# Designing a minibinder against a DUF4286 protein

The target is a DUF4286 domain-containing protein from Bacteroidota, and the sequence here may represent just one domain. Its site is a stretch of beta strands bordered by helices and loops, with both hydrophobic and charged side chains.

Target sequence: MLIFNTTYLVENEFYPQWINWVQESLIPFMMSTAGFSEPQIAKVLSGESVKETSYSVQFKISDKNALNDWMRQYGEDFAKLCSANFGNHVLFFSTMLELINDDK

The binder is a three-helix miniprotein of 71 residues, with its first two helices facing the site.

Starting binder: SFAEEQLEQIRKLLDKAKNSDTKQIEYILQEIKSAFEQLLYSVEEDEEEGEAIREEYESLREEYIALRESR

This is the structural model for those sequences.
Amino acid sequence: MLIFNTTYLVENEFYPQWINWVQESLIPFMMSTAGFSEPQIAKVLSGESVKETSYSVQFKISDKNALNDWMRQYGEDFAKLCSANFGNHVLFFSTMLELINDDK
Amino acid sequence: SFAEEQLEQIRKLLDKAKNSDTKQIEYILQEIKSAFEQLLYSVEEDEEEGEAIREEYESLREEYIALRESR
Repeated sequence: MLIFNTTYLVENEFYPQWINWVQESLIPFMMSTAGFSEPQIAKVLSGESVKETSYSVQFKISDKNALNDWMRQYGEDFAKLCSANFGNHVLFFSTMLELINDDK
Repeated sequence: SFAEEQLEQIRKLLDKAKNSDTKQIEYILQEIKSAFEQLLYSVEEDEEEGEAIREEYESLREEYIALRESR
């Protein structure tokens, strides 16, 4: 079981628009492409900033082949979706995590 | 490629750090550090474009270190 994680650096004044976009656009898009489940949104606990905060948006996916297939088919569309609405007010990067204690 | 898009975001983070007020710079550098540590995994997974992407990654990492130490 893998986690597709994207970390967003969000200018605080754009947070209301960003969180709405995550819930109304990003999550529906990701869930529509098949394979992803269990969306989670979390605040990254880091040094305080008056202007910016980091957030993590994560999805579970079954294995690396499924994730690689999704990346080939939708990876560029995903990046365009993430950059289209906020310009440089929201920056992002993604990582792939493997669940080590996934004994289901 | 996905890795190229990640490098693009790191470049934007570096540009933001160069133009930020002093207090913001430290928070932005922490995000850049985090991004570099996680990009290494993505670069190692991209076999065909790996060398060109690795060269750009190392160049950006050198810029990051120089910026961090110039403060």

Every structure here is modelled, so each effect on binding is a prediction rather than a measurement. Each design makes replacements in the binder and is compared with the best so far, the current lead.

## Design 1: E5->I/Q9->N

In helix 1, E5 rests on target A79, close to the like charge of target E76. Q9 lies against target F92 and hydrogen-bonds to its backbone. The variant is predicted to associate more readily than the starting binder, and it becomes the current lead.

I5 keeps the A79 contact, and N9 keeps both interactions with F92. The pose shifts, bringing binder L13 onto target F93. Relief of charge repulsion is a plausible reason, though the two replacements are not tested separately.

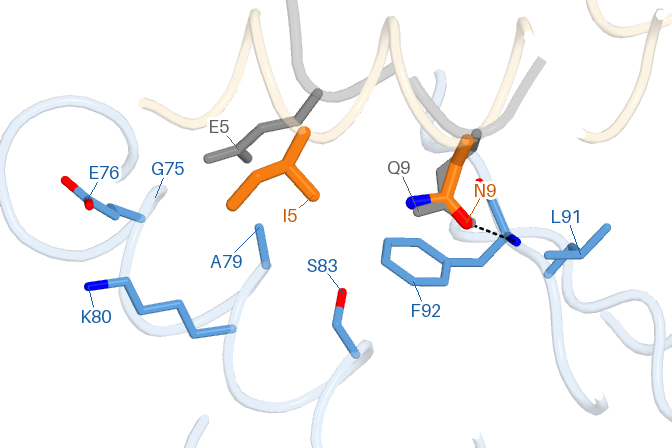
E5->I/Q9->N near target E76, A79 and F92, with old side chains in gray, new ones in orange and target residues in blue. Each close-up shows one of several predicted models, with close polar atoms joined by dashes; a bond that most other predictions lack is treated as absent in the text.

## Design 2: F2->I/K16->Q

At opposite ends of helix 1, F2 nestles against target M71, G75 and F78, while K16 touches target L9 and forms a salt bridge with target E52. In the prediction, this is a much worse binder.

No reliable bound arrangement emerges, so there are no new contacts to inspect. Losing the aromatic ring, the positive charge or both could be responsible.

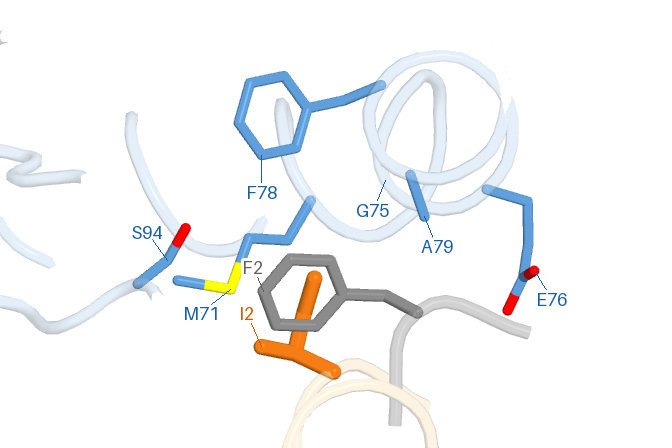
F2->I beside target M71, G75 and F78.

## Design 3: I5->S/Q6->L

I5 touches target A79. Its neighbor Q6 contacts target F93 and hydrogen-bonds to the backbone of target S94. For this variant, predicted binding deteriorates sharply.

Again the model cannot place the binder with confidence. Serine offers less hydrophobic surface, and leucine's side chain cannot hydrogen-bond, so either replacement might loosen helix 1.

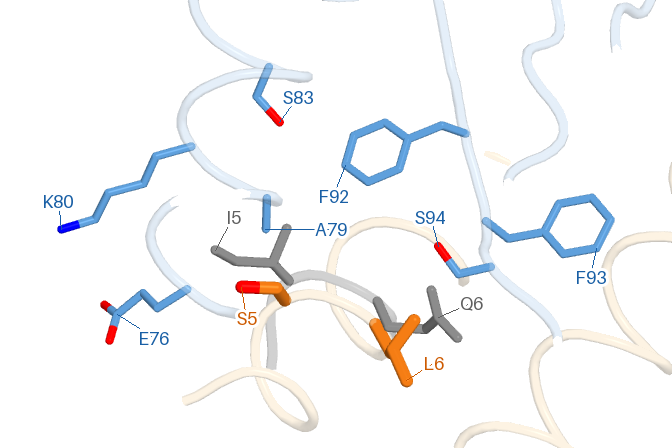
I5->S/Q6->L with target A79, F93 and S94.

## Design 4: S34->Q

S34, in helix 2, only grazes target T95. The model says that glutamine here weakens the interface, so the current lead stays.

Q34 reaches target F93, but the pose shifts. Binder Q24 loses its contact with target T53 and its hydrogen bond to target S54, and binder Y27 leaves target V44. These losses may outweigh the gains, which include a salt bridge from binder K16 to target E11.

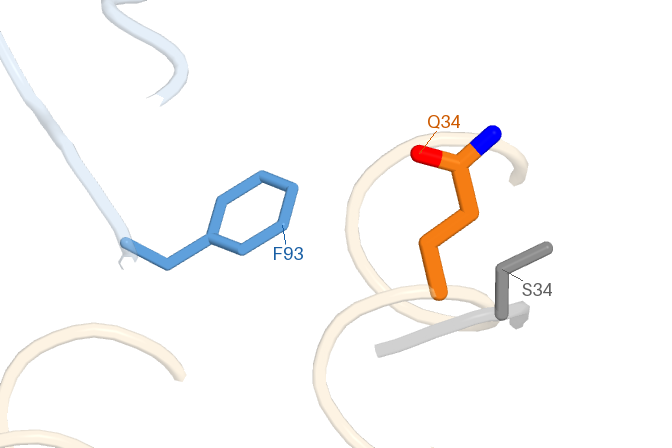
S34->Q beside target F93, with the old binder laid onto the new pose.

## Design 5: E31->L/S70->A

E31, in helix 2, lies against target F93, whereas S70, in helix 3, makes no lasting contact. The variant is expected to gain affinity, and both replacements are carried forward in the new lead.

L31 also sits on F93, and A70 stays clear of the target. As the pose shifts, binder F2 trades target G75 and F78 for M96, and binder K16 gains target L91 and a salt bridge to E11. Leucine probably suits an aromatic neighbor better than a carboxylate that is costly to strip of water, although A70 may contribute too.

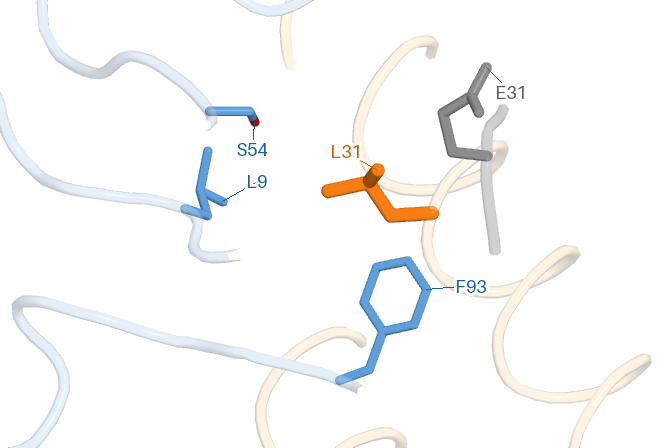
E31->L near target L9, S54 and F93, with the old binder laid onto the new pose.

## Design 6: Y27->E

Y27, in helix 2, lies against target G47 and S54 and hydrogen-bonds to S54. Under this replacement, computed affinity goes down steeply.

E27 instead touches and hydrogen-bonds to target S46, in a loop. That bond apparently cannot make up for losing the broad ring and the link to the S54 strand.

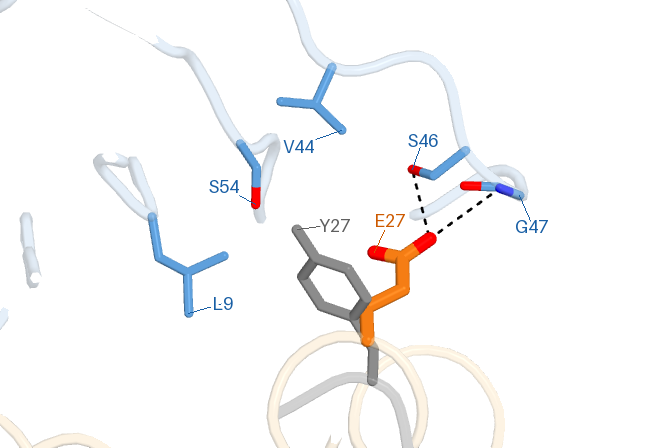
Y27->E among target S46, G47 and S54.

## Design 7: Y27->F

This replacement removes only the hydroxyl from Y27, the residue that touches target G47 and bonds to S54. The variant is predicted to associate far less readily than the current lead.

F27 contacts target V44, S46 and S54, but makes no hydrogen bond. Taken with the glutamate result, this suggests that the position needs both a ring and a polar group at its tip.

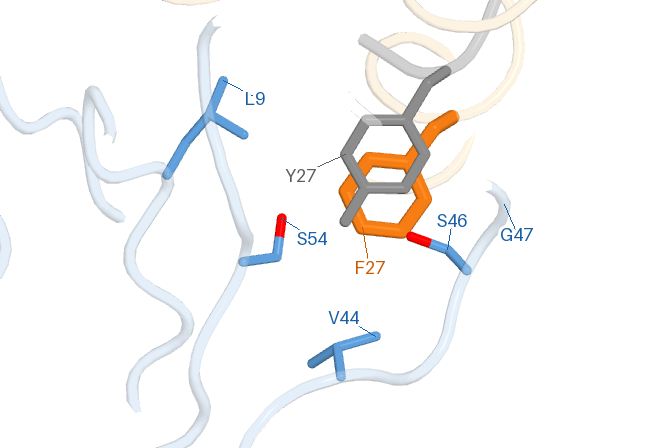
Y27->F among target V44, S46 and S54.

## Design 8: Q24->I

Q24, early in helix 2, rests against target E52 and hydrogen-bonds to it. The isoleucine variant is modelled as a much poorer binder.

I24 touches target S49 and no longer engages E52. An exposed carboxylate likely favors a hydrogen-bond donor, which a hydrocarbon side chain cannot supply.

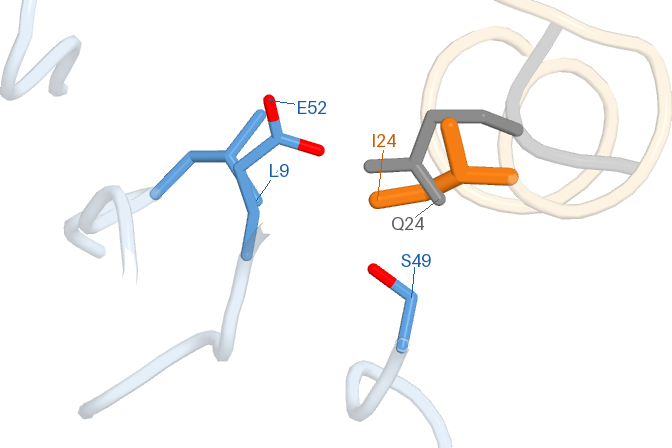
Q24->I near target S49 and E52.

## Design 9: L31->F

L31 sits against target F93, in the middle of the interface. With phenylalanine here, predicted binding deteriorates markedly.

F31 keeps F93 and adds target T7, but its neighbors are disturbed. Binder I28 loses target L9, binder S34 loses F93, and binder Y27 rearranges its contacts. The ring is probably too bulky, so hydrophobicity alone does not seem sufficient.

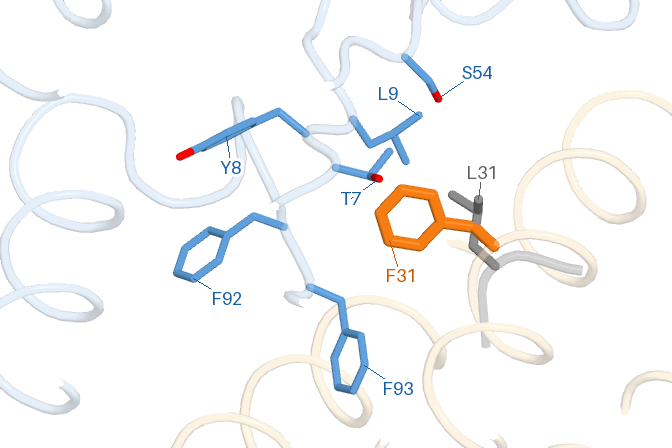
L31->F near target T7, L9 and F93.

## Design 10: F2->H/Q38->L

F2 lies against target M71 and M96. Q38, in helix 2, contacts target T95 and M96 and hydrogen-bonds to the M96 backbone. The model says that this pair greatly weakens the interface.

It finds no dependable pose. Histidine is more polar than phenylalanine, and leucine cannot make the side-chain hydrogen bond, so both may undermine the hold around M96.

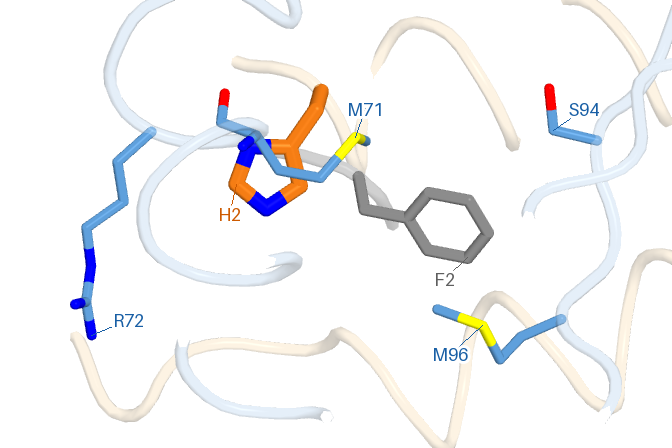
F2->H beside target M71 and M96.

## Design 11: Q6->I/G50->S

Q6 hydrogen-bonds to the backbone of target S94, while G50, in helix 3, has no persistent contact. The variant is expected to lose a great deal of affinity.

Neither new residue engages the target steadily, and binder F2, Q24 and I28 each lose a contact. The missing backbone bond is a likely cause, though S50 could act through the binder's fold.

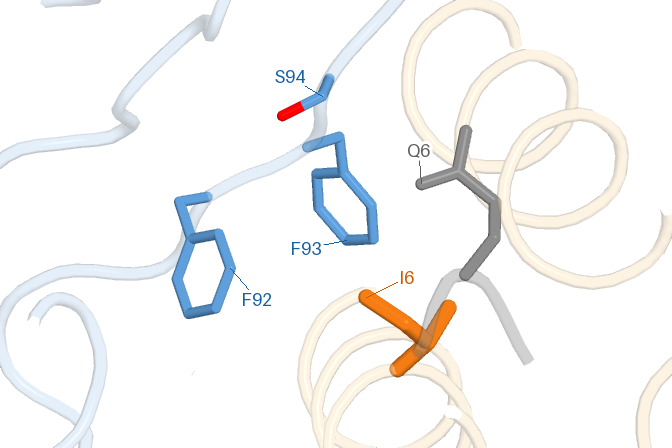
Q6->I near target F92, F93 and S94.

## Design 12: F2->A/A35->G

F2 contacts target M71 and M96, and A35, in helix 2, touches target F93. Under these replacements, predicted affinity falls a long way.

A2 merely brushes M71, G35 hardly reaches F93, and binder N9 loses its bond to the target F92 backbone. Both replacements remove hydrophobic surface, and glycine also tends to destabilize helices, so either could be at fault.

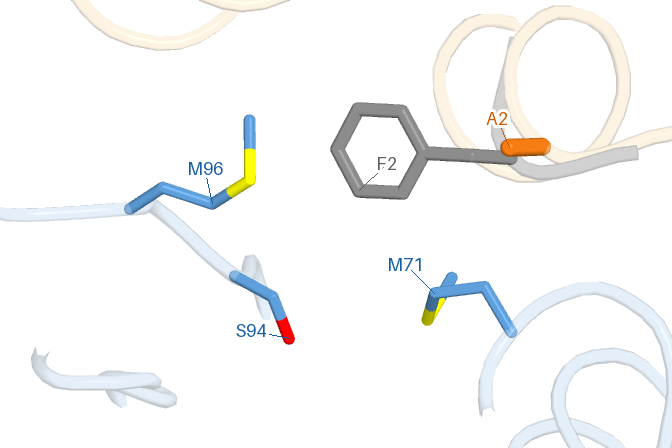
F2->A beside target M71 and M96.

## Design 13: I28->E/S34->L

In helix 2, I28 rests on target L9, and S34 now touches target F93. The variant is predicted to associate much less readily than the current lead.

L34 retains F93, but E28 gives up L9 and puts a negative charge near target E52. Binder K16 also loses its salt bridge to target E11. Repulsion in place of a hydrophobic contact is a reasonable explanation, although L34 cannot be excluded.

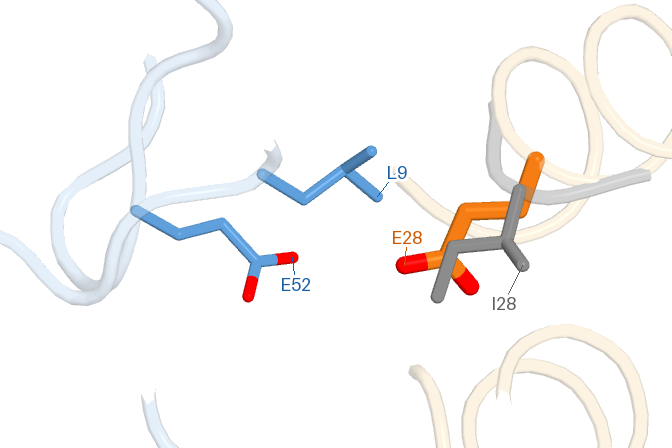
I28->E near target L9 and E52.

## Design 14: L13->F/Y41->M

L13, in helix 1, touches target L91. Y41, late in helix 2, lies against target K64 and hydrogen-bonds to it. This is computed to be a far worse binder.

F13 spreads over target L9, L91, F92 and F93, while M41 makes no stable contact and binder F2 loses target M96. Crowding by F13 or loss of the K64 bond could explain why the wider coverage does not pay.

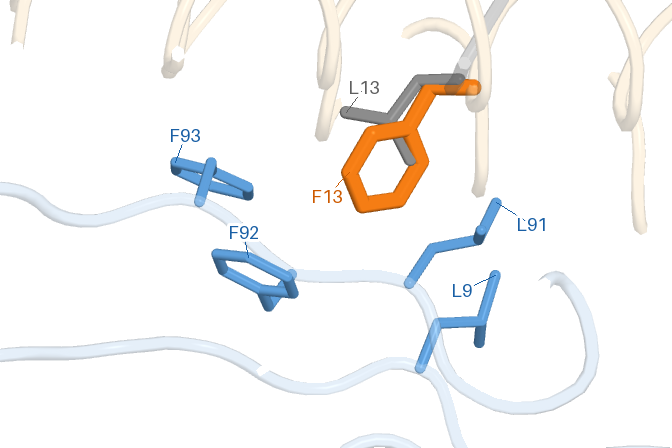
L13->F among target L9, L91, F92 and F93.

## Design 15: F2->Y/Q24->N

F2 touches target M71 and M96, and Q24 both rests on and bonds to target E52. Although the replacements are chemically conservative, modelled binding deteriorates severely.

Y2 keeps M71 but exchanges M96 for target G75 and A79, and binder Q6 loses its bond to target S94. N24 still hydrogen-bonds to E52 but no longer lies against it. The added hydroxyl may displace helix 1, or the shorter amide may fit less snugly.

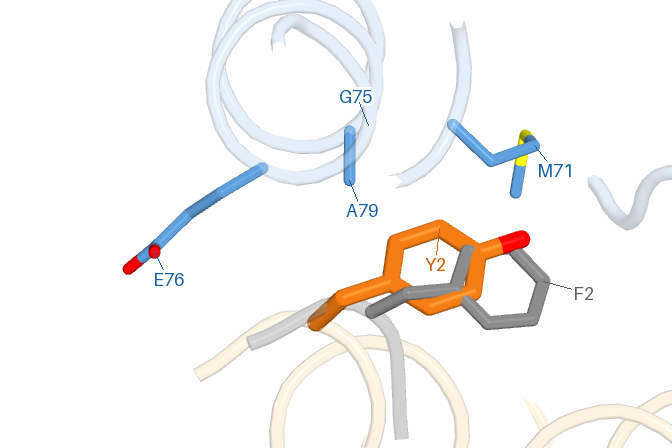
F2->Y near target M71, G75 and A79, with the old binder laid onto the new pose.

## Design 16: S34->Q

S34 touches target F93 in the current lead, which has acquired L31 and A70 since design 4. The model says that glutamine strengthens this interface, and the variant becomes the lead.

Q34 contacts F93, and binder N9 gains F93 while losing its bond to the target F92 backbone. This time binder Q24 and Y27 keep their contacts. The longer side chain may be useful only when it fits without disturbing helix 2, so the same replacement can have opposite effects in different backgrounds.

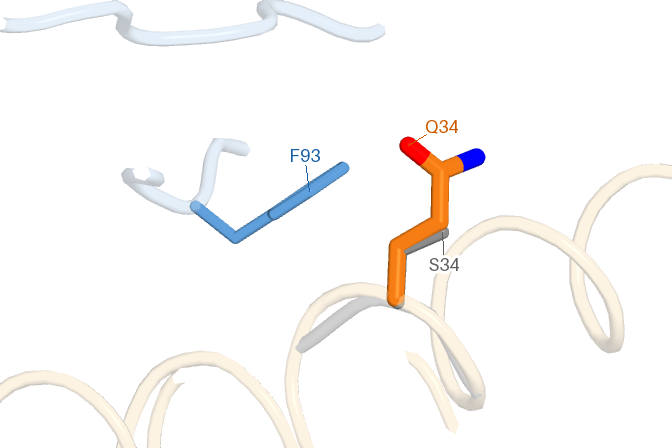
S34->Q beside target F93.

## Design 17: Q6->I/E48->N

Q6 still hydrogen-bonds to the target S94 backbone, and E48, in helix 3, has no regular contact. The variant is expected to lose affinity heavily, leaving the lead unchanged.

Neither I6 nor N48 holds a contact, and binder F2 loses target M96. Isoleucine at position 6 has now accompanied a large predicted loss with two different partners, which points to the backbone bond without isolating it.

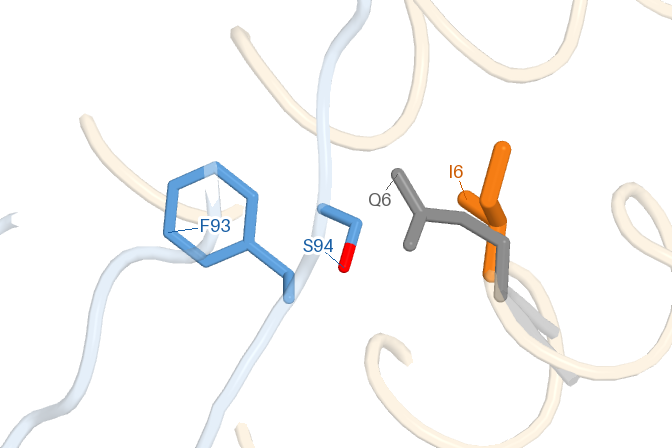
Q6->I near target F93 and S94.

## What this target wants from a binder

The best design is design 16, carrying E5->I/Q9->N/E31->L/S34->Q/S70->A. It is predicted to bind far better than the starting binder, with a confidently modelled interface.

Final binder: SFAEIQLENIRKLLDKAKNSDTKQIEYILQLIKQAFEQLLYSVEEDEEEGEAIREEYESLREEYIALREAR

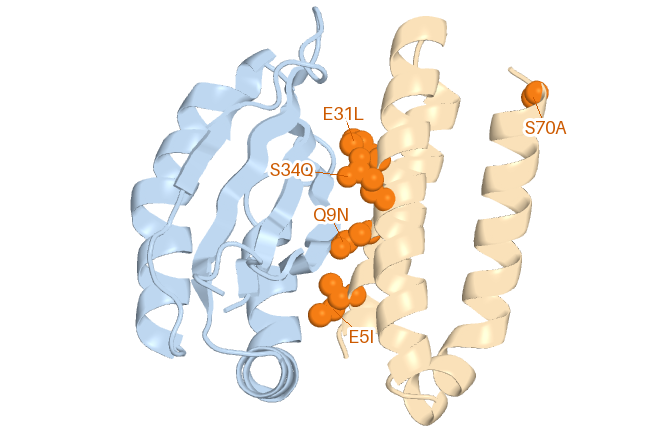
The whole final complex, with the target in pale blue, the binder in pale orange and side chains that differ from the start as orange spheres.

The predictions favor close, uncrowded coverage of the target's hydrophobic strand residues. Binder N9, L13, L31, Q34 and A35 surround target F93, and binder I28 covers target L9. Position 31 suits a medium-sized aliphatic side chain, and glutamine helps at 34 in the lead carrying L31 and A70. On helix 1, the favored design keeps phenylalanine at 2 against target M71 and M96, and has an uncharged isoleucine at 5 against target A79.

Around this center, the predictions favor well-placed polar groups. The clearest cases, each tested alone, are binder Y27 bonding to target S54 and binder Q24 to target E52. Paired replacements give weaker support for binder Q6 and Q38 bonding to the backbone of target S94 and M96, binder K16 bridging target E11 and E52, and binder Y41 bonding to target K64.

The modelled results argue against swapping these polar anchors for hydrocarbons, shrinking or adding polarity to position 2, placing negative charge at position 28 beside target E52, and forcing a bulky ring into position 31.